Scientist: A lone tryptophan sits in a loop at the site this nanobody faces on the cyanophage baseplate Pam3 plug gp18 domain-containing protein of Thorsellia anophelis DSM 18579.

The target is: MLKIPLDRDAYFQQSFELSPDYRIQITFRFNSIATDWMIDVFDYHLQRYVAQGVALVVGVPLLWRHPIDYFFLLNDLSGLDIDPFSVNDLANRFEFYVLMKNELKA

The starting binder is: EVQLQESGGGLVQAGGSLRLSCAASGSIFSILMMGWYRQAPGKQREVVAVIFSGGAPLYVDSVKGRFTISRDNAKNTVYLQMNSLKPEDTAVYYCNVLYRGPGVSSEWGKGTLVTVSS

In silico complex, binder last:
Amino acid sequence: MLKIPLDRDAYFQQSFELSPDYRIQITFRFNSIATDWMIDVFDYHLQRYVAQGVALVVGVPLLWRHPIDYFFLLNDLSGLDIDPFSVNDLANRFEFYVLMKNELKA
Amino acid sequence: EVQLQESGGGLVQAGGSLRLSCAASGSIFSILMMGWYRQAPGKQREVVAVIFSGGAPLYVDSVKGRFTISRDNAKNTVYLQMNSLKPEDTAVYYCNVLYRGPGVSSEWGKGTLVTVSS
């Protein structure tokens, strides 16, 4: 399990290795019309986006049904479990994690 | 430090039911996931069911439709209702919590034995 750094900007990217030679990039973007946060996930091993425009929702296994070996969890540090709805709340109130699906199965 | 208290295991005939409970106590800032794992003699520990903080459950295929995971947030307690039990469900059942304290940590219960006789 890896903690993904969150930035204070309305648009930012994080790239990192899940394992040796397995790199992904996540784009985080705030939708001011819908007042929600979205992610796009590019997988460098697969050489494609595995997801685009996925809403950041608290307490659900994001991308669990996608045909990839990983998924994401968003945790609300306030304990209120309210999805992020402003530019300022993502980095200030949340932590974001990537997990390998086999971590749950073992 | 977090501690887990499991209860509800025992001996039951095939086709019967049991309800497992696991209460988490200690220095918990938030819970990301709670779940049940089982280990039969001579086998590796396997996931049975997990429930995420938003209430979404996941089940291993062999228990879908027979087992139900639920949680009581006020008590930091997870339940496993096990119906239509089969002899192959015989195992030690372990509670696990993934939680946020100073960092993210996981803790295991001591386990509770479930024996299903044919």

Numbering each chain sequentially, without an antibody scheme, where do they meet?

Colleague: All structures and outcomes here are computed, not measured. The binder's CDR1 meets the target's strands around N75, CDR2 lies against the loop carrying W64, CDR3 reaches E95, and the framework covers helical L104.

Scientist: Should A56P, in CDR2, go into affinity maturation?

Colleague: No, it is predicted to undermine binding. Alanine grazes target P61, whereas proline grazes target R65, with the binder in a different pose. Such faint contacts hardly explain the loss. The parent sequence, our best so far, stays unchanged.

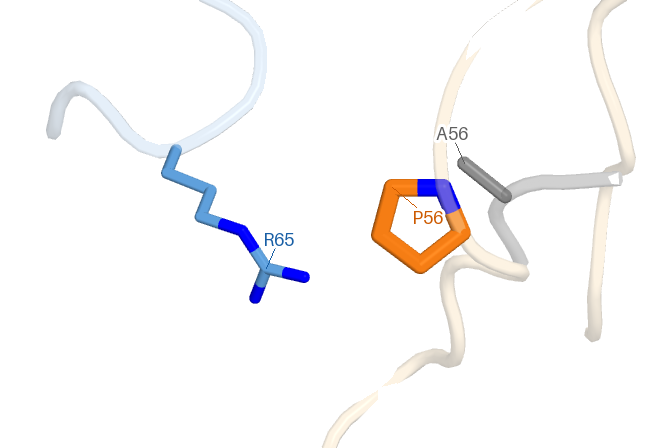
A56P near target R65, with the old binder overlaid on the new pose, the old side chain gray, the new orange and the target blue. Here and below, any dashes link polar atoms that lie close in one sampled model; the discussion ignores those that don't recur across predictions.

Scientist: Does M33Y, in CDR1, strengthen the binder's hold?

Colleague: Yes, predicted binding strengthens, and Y33 enters the parent sequence. Both side chains rest against target L104. Binder V50 now meets that leucine too, while binder L98 loses its packing against target M1. The ring may fit the helix more snugly.

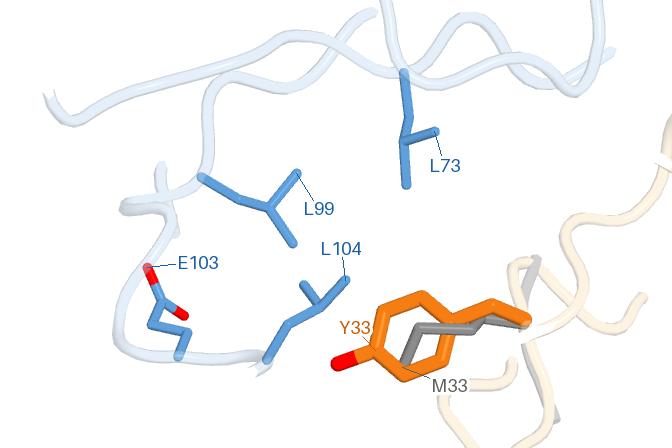
M33Y among target L73, L99, E103 and L104.

Scientist: Does binding get worse or better with Y33L/S53R/L58F?

Colleague: Much worse, the predictions say, with no reliable pose. The substitutions alter side chains lying against target L104 and W64 and put a long cation near target G59. Any of them could be responsible.

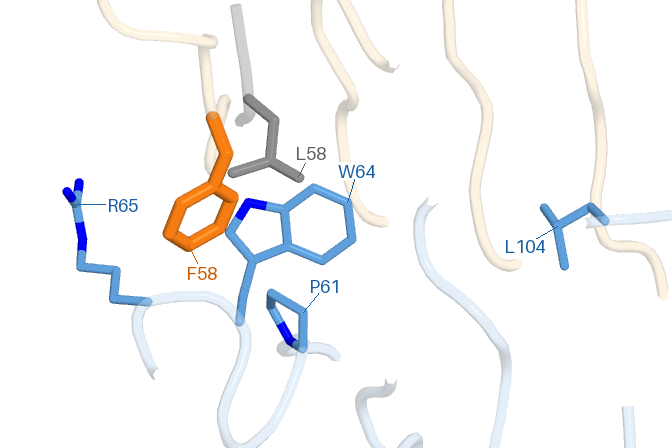
L58F beside target P61, W64, R65 and L104.

Scientist: What would you anticipate from A56P now that Y33 is present?

Colleague: A large decline in predicted binding. Alanine brushes target V60 and P61, while proline finds no consistent partner. So small a contact change leaves the drop unexplained.

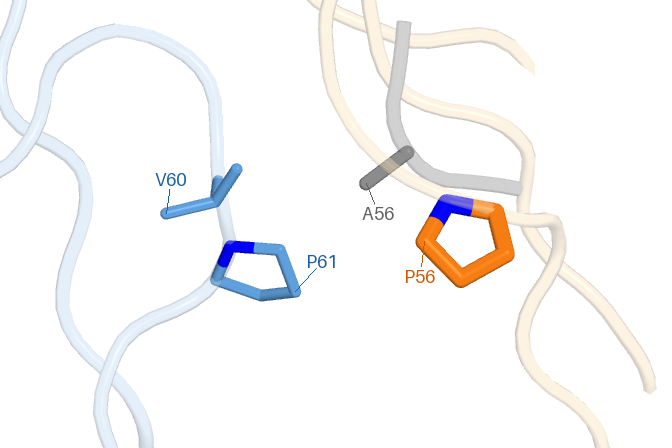
A56P near target V60 and P61.

Scientist: Assess whether Y33M/F52V/R100K damages binding.

Colleague: It does; modelled binding suffers badly, and the pose is uncertain. In the parent sequence, CDR2's F52 covers target P61, F71 and L73, and CDR3's R100 forms a salt bridge with target E95. Valine offers less surface, and lysine keeps the charge but changes its geometry. The earlier gain at 33 is also reversed.

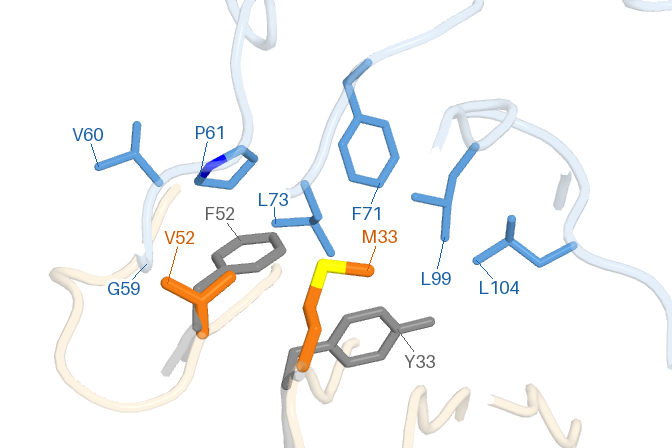
F52V and Y33M with target P61, F71, L73 and L104.

Scientist: Does F52L/S53F/G55R make this a weaker binder?

Colleague: Yes, far weaker by prediction, with no dependable placement. CDR2 loses its ring over the hydrophobic patch, while two small residues skimming target G59 become bulky and may crowd that loop.

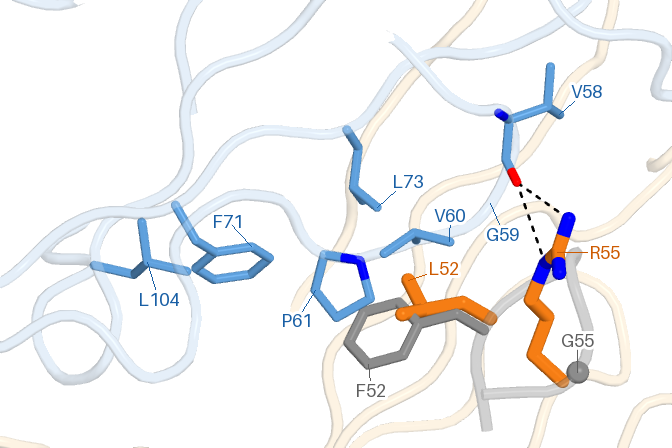
F52L and G55R with target G59, P61, F71 and L73.

Scientist: Should F29N/L58Y/P102D go into affinity maturation?

Colleague: Yes, it is predicted to boost binding, and all three join the parent sequence. In CDR2, Y58 keeps leucine's contact with target W64 and also reaches target L104. Binder F29 has no stable contact by now, and asparagine only brushes target L77. CDR3's position 102 has no steady partner either way. Tyrosine bridging loop and helix is a plausible cause, though not isolated.

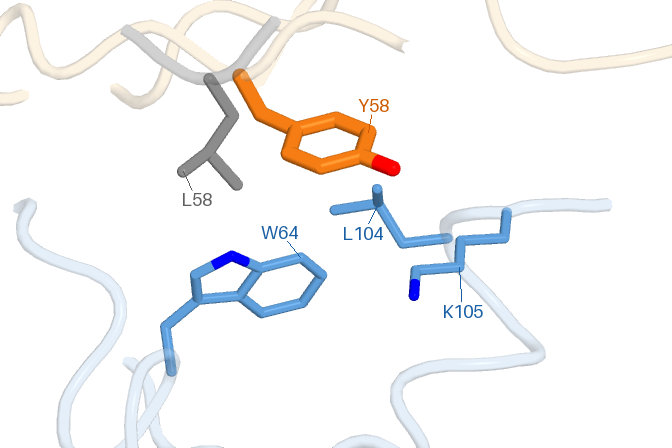
L58Y beside target W64, L104 and K105.

Scientist: Does L32F/F52T/G54P strengthen the hold?

Colleague: No, computed binding weakens. CDR1's position 32 trades target L73 and Y97 for N75. T52 gives up the hydrophobic patch and hydrogen-bonds to the backbone of target G59, while P54, lacking an amide hydrogen, loses glycine's backbone bond there. The binder shifts, breaking its hydrogen bonds from S30 to target N75 and from Y37 to target L104.

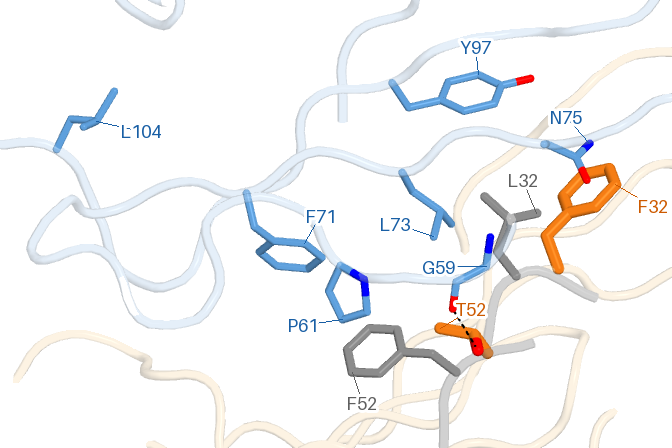
F52T and L32F with target G59, L73, N75 and Y97.

Scientist: Is binding worse or better with L32M/F52V/R100Q?

Colleague: Much worse, by prediction, and the pose changes. M32 lies against target N75 instead of L73 and Y97, and V52 reaches only target G59 and L73. Neutral glutamine cannot keep the salt bridge to target E95.

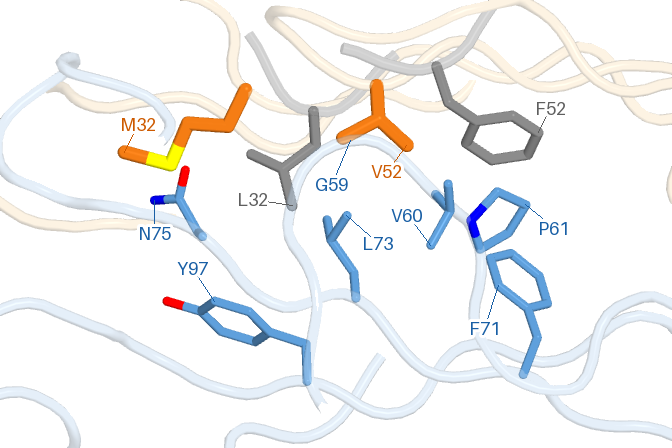
F52V and L32M with target G59, F71, L73 and N75.

Scientist: What would you anticipate from N29S/S30N/L32I?

Colleague: A steep predicted decline, without a trustworthy pose. Lengthening S30 may spoil its hydrogen bond to target N75, and isoleucine's earlier branching may fit target L73 and Y97 less well.

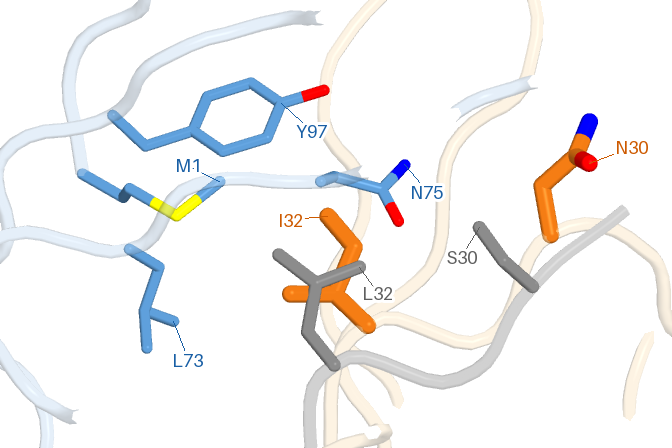
L32I and S30N with target L73, N75 and Y97.

Scientist: Assess whether A56P damages binding in the current parent sequence.

Colleague: It does; expected binding falls sharply, and no convincing pose emerges. Alanine only skims target P61, so the contacts offer little explanation.

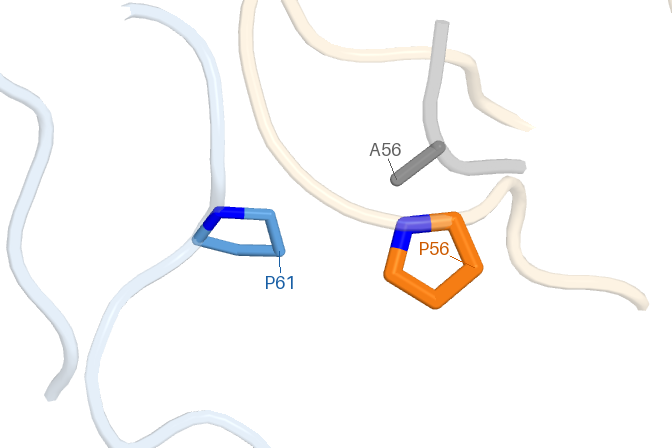
A56P near target P61, with the variant overlaid on the earlier pose.

Scientist: Does S30Y/S53H/R100N make the binder weaker?

Colleague: Yes, much weaker in the model, with its placement unresolved. Tyrosine is probably too long to copy serine's bond to target N75, and histidine adds bulk near target G59. Asparagine lacks arginine's reach along target L77 and its charge for E95.

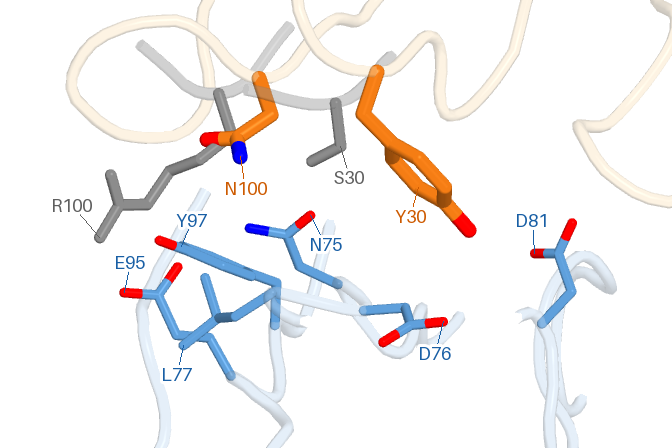
R100N and S30Y with target N75, L77 and E95.

Scientist: Should Y33Q/F52N/L98R go into affinity maturation?

Colleague: No, it is predicted to undermine binding severely, leaving no credible pose. Two rings against target L104 give way to polar amides, and CDR3 gains a charge near target M1 and L99. That chemistry seems poorly matched to a greasy surface.

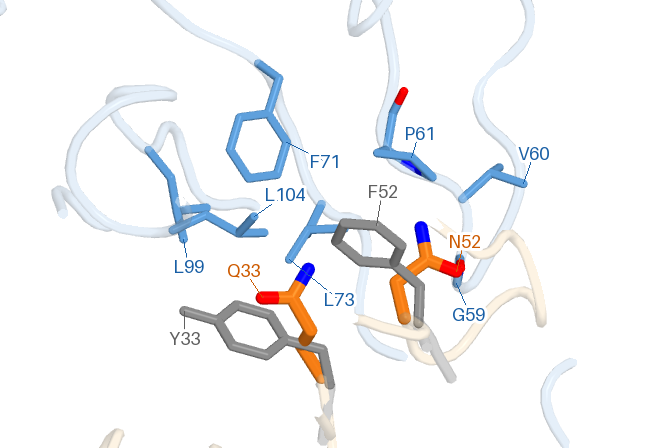
F52N and Y33Q near target F71, L73 and L104, overlaid on the earlier pose.

Scientist: Does Y33W/A56P/P57T strengthen the hold?

Colleague: Yes, modelled binding strengthens, and this becomes the parent sequence. W33 keeps tyrosine's contact with target L104 and spreads its larger ring onto L73 and L99. P56 now nestles against target V60 and P61, while position 57 has no regular partner before or after. Since A56P alone fares poorly, its effect probably depends on its companions, but this trial cannot divide the credit.

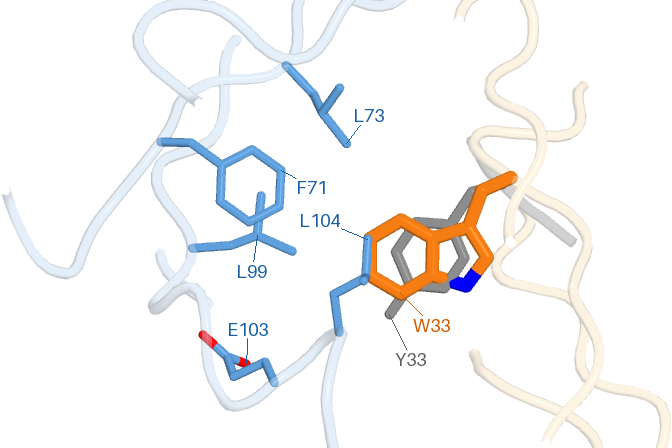
Y33W among target F71, L73, L99 and L104.

Scientist: Does binding get worse or better with L32D/G54T/Y58W?

Colleague: Far worse is the prediction, with no clear pose. Aspartate puts charge where leucine covers target L73 and Y97. Threonine may strain the turn bonded to target G59, and tryptophan may not fit tyrosine's space among target W64, L104 and K105.

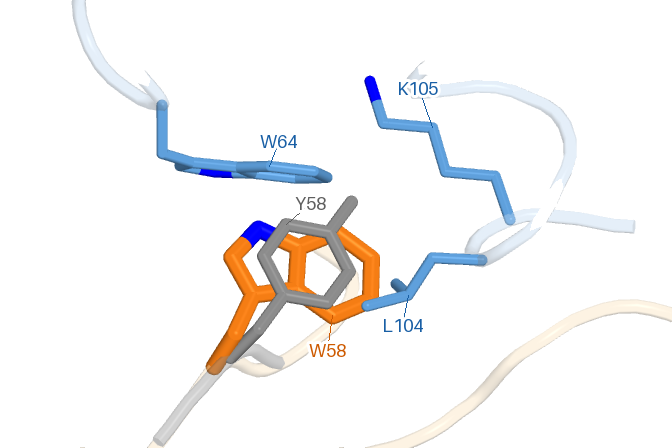
Y58W near target W64, L104 and K105, overlaid on the earlier pose.

Scientist: What would you anticipate from L32I/G55L/Y58W?

Colleague: A large computed decline, with the binder sitting differently. L55 gains contact with target V60 and P61, but I32 loses target Y97, and W58 keeps only target W64. The extra loop contact apparently cannot offset losses on the strand and helix.

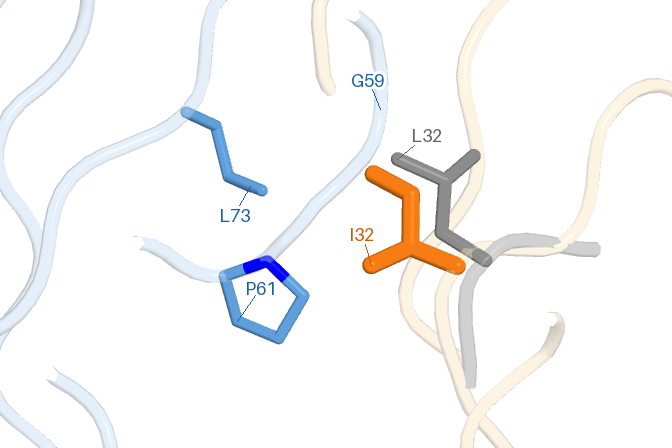
L32I with target G59, P61 and L73, the old binder overlaid on the new pose.

Scientist: Assess whether S30Y/W33Y/R100Y damages binding.

Colleague: It does; predicted binding suffers heavily, and the pose is in doubt. Position 33 returns to a smaller ring that earlier designs tolerate, so replacing the partners of target N75 and E95 may matter more.

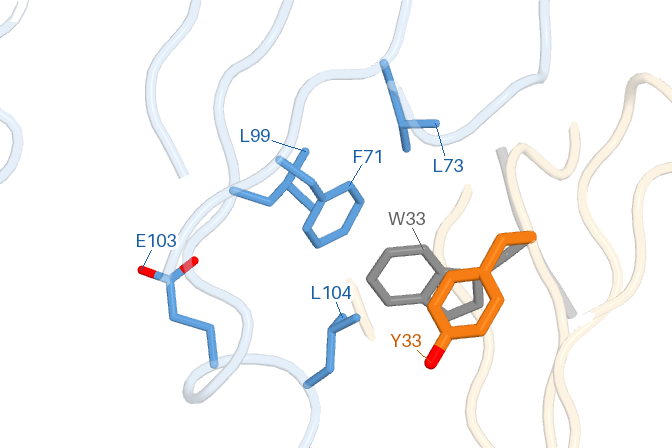
W33Y among target F71, L73, L99 and L104.

Scientist: Which design is best overall?

Colleague: The one carrying F29N/M33W/A56P/P57T/L58Y/P102D, which is predicted to bind far better than the start and has a confidently modelled interface.

Its sequence is: EVQLQESGGGLVQAGGSLRLSCAASGSINSILWMGWYRQAPGKQREVVAVIFSGGPTYYVDSVKGRFTISRDNAKNTVYLQMNSLKPEDTAVYYCNVLYRGDGVSSEWGKGTLVTVSS

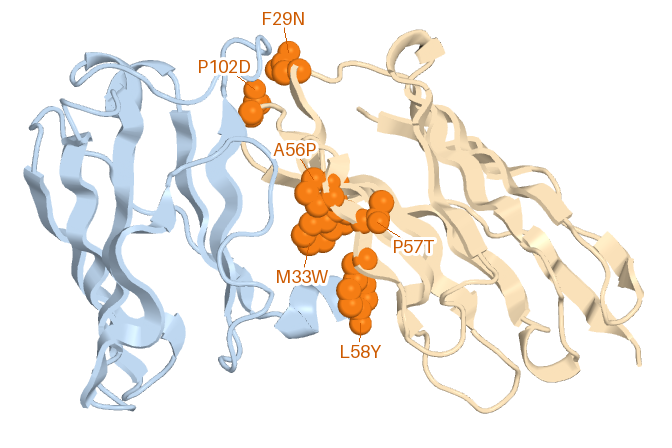
The final complex, with the target pale blue, the binder pale orange and side chains that differ from the start as orange spheres.

Scientist: What does this target want from a binder?

Colleague: The predictions favor aromatic cover around target L104. Binder W33 links it to target L73 and L99, F52 links it to target P61, F71 and L73, and Y58 links it to target W64. Leucine at binder 32 extends that cover to target Y97, while framework Y37 and V47 hydrogen-bond to the helix backbone.

Around that core, they favor a small hydroxyl at binder 30 for target N75, glycine at 54 for the backbone of target G59, and arginine at 100 for target E95. They disfavor smaller or polar residues at 52, replacing L32, tryptophan at 58 and bulk at 53 to 55, though those lessons all come from combined substitutions. Proline at 56 is favored only alongside W33 and T57, and is best avoided alone.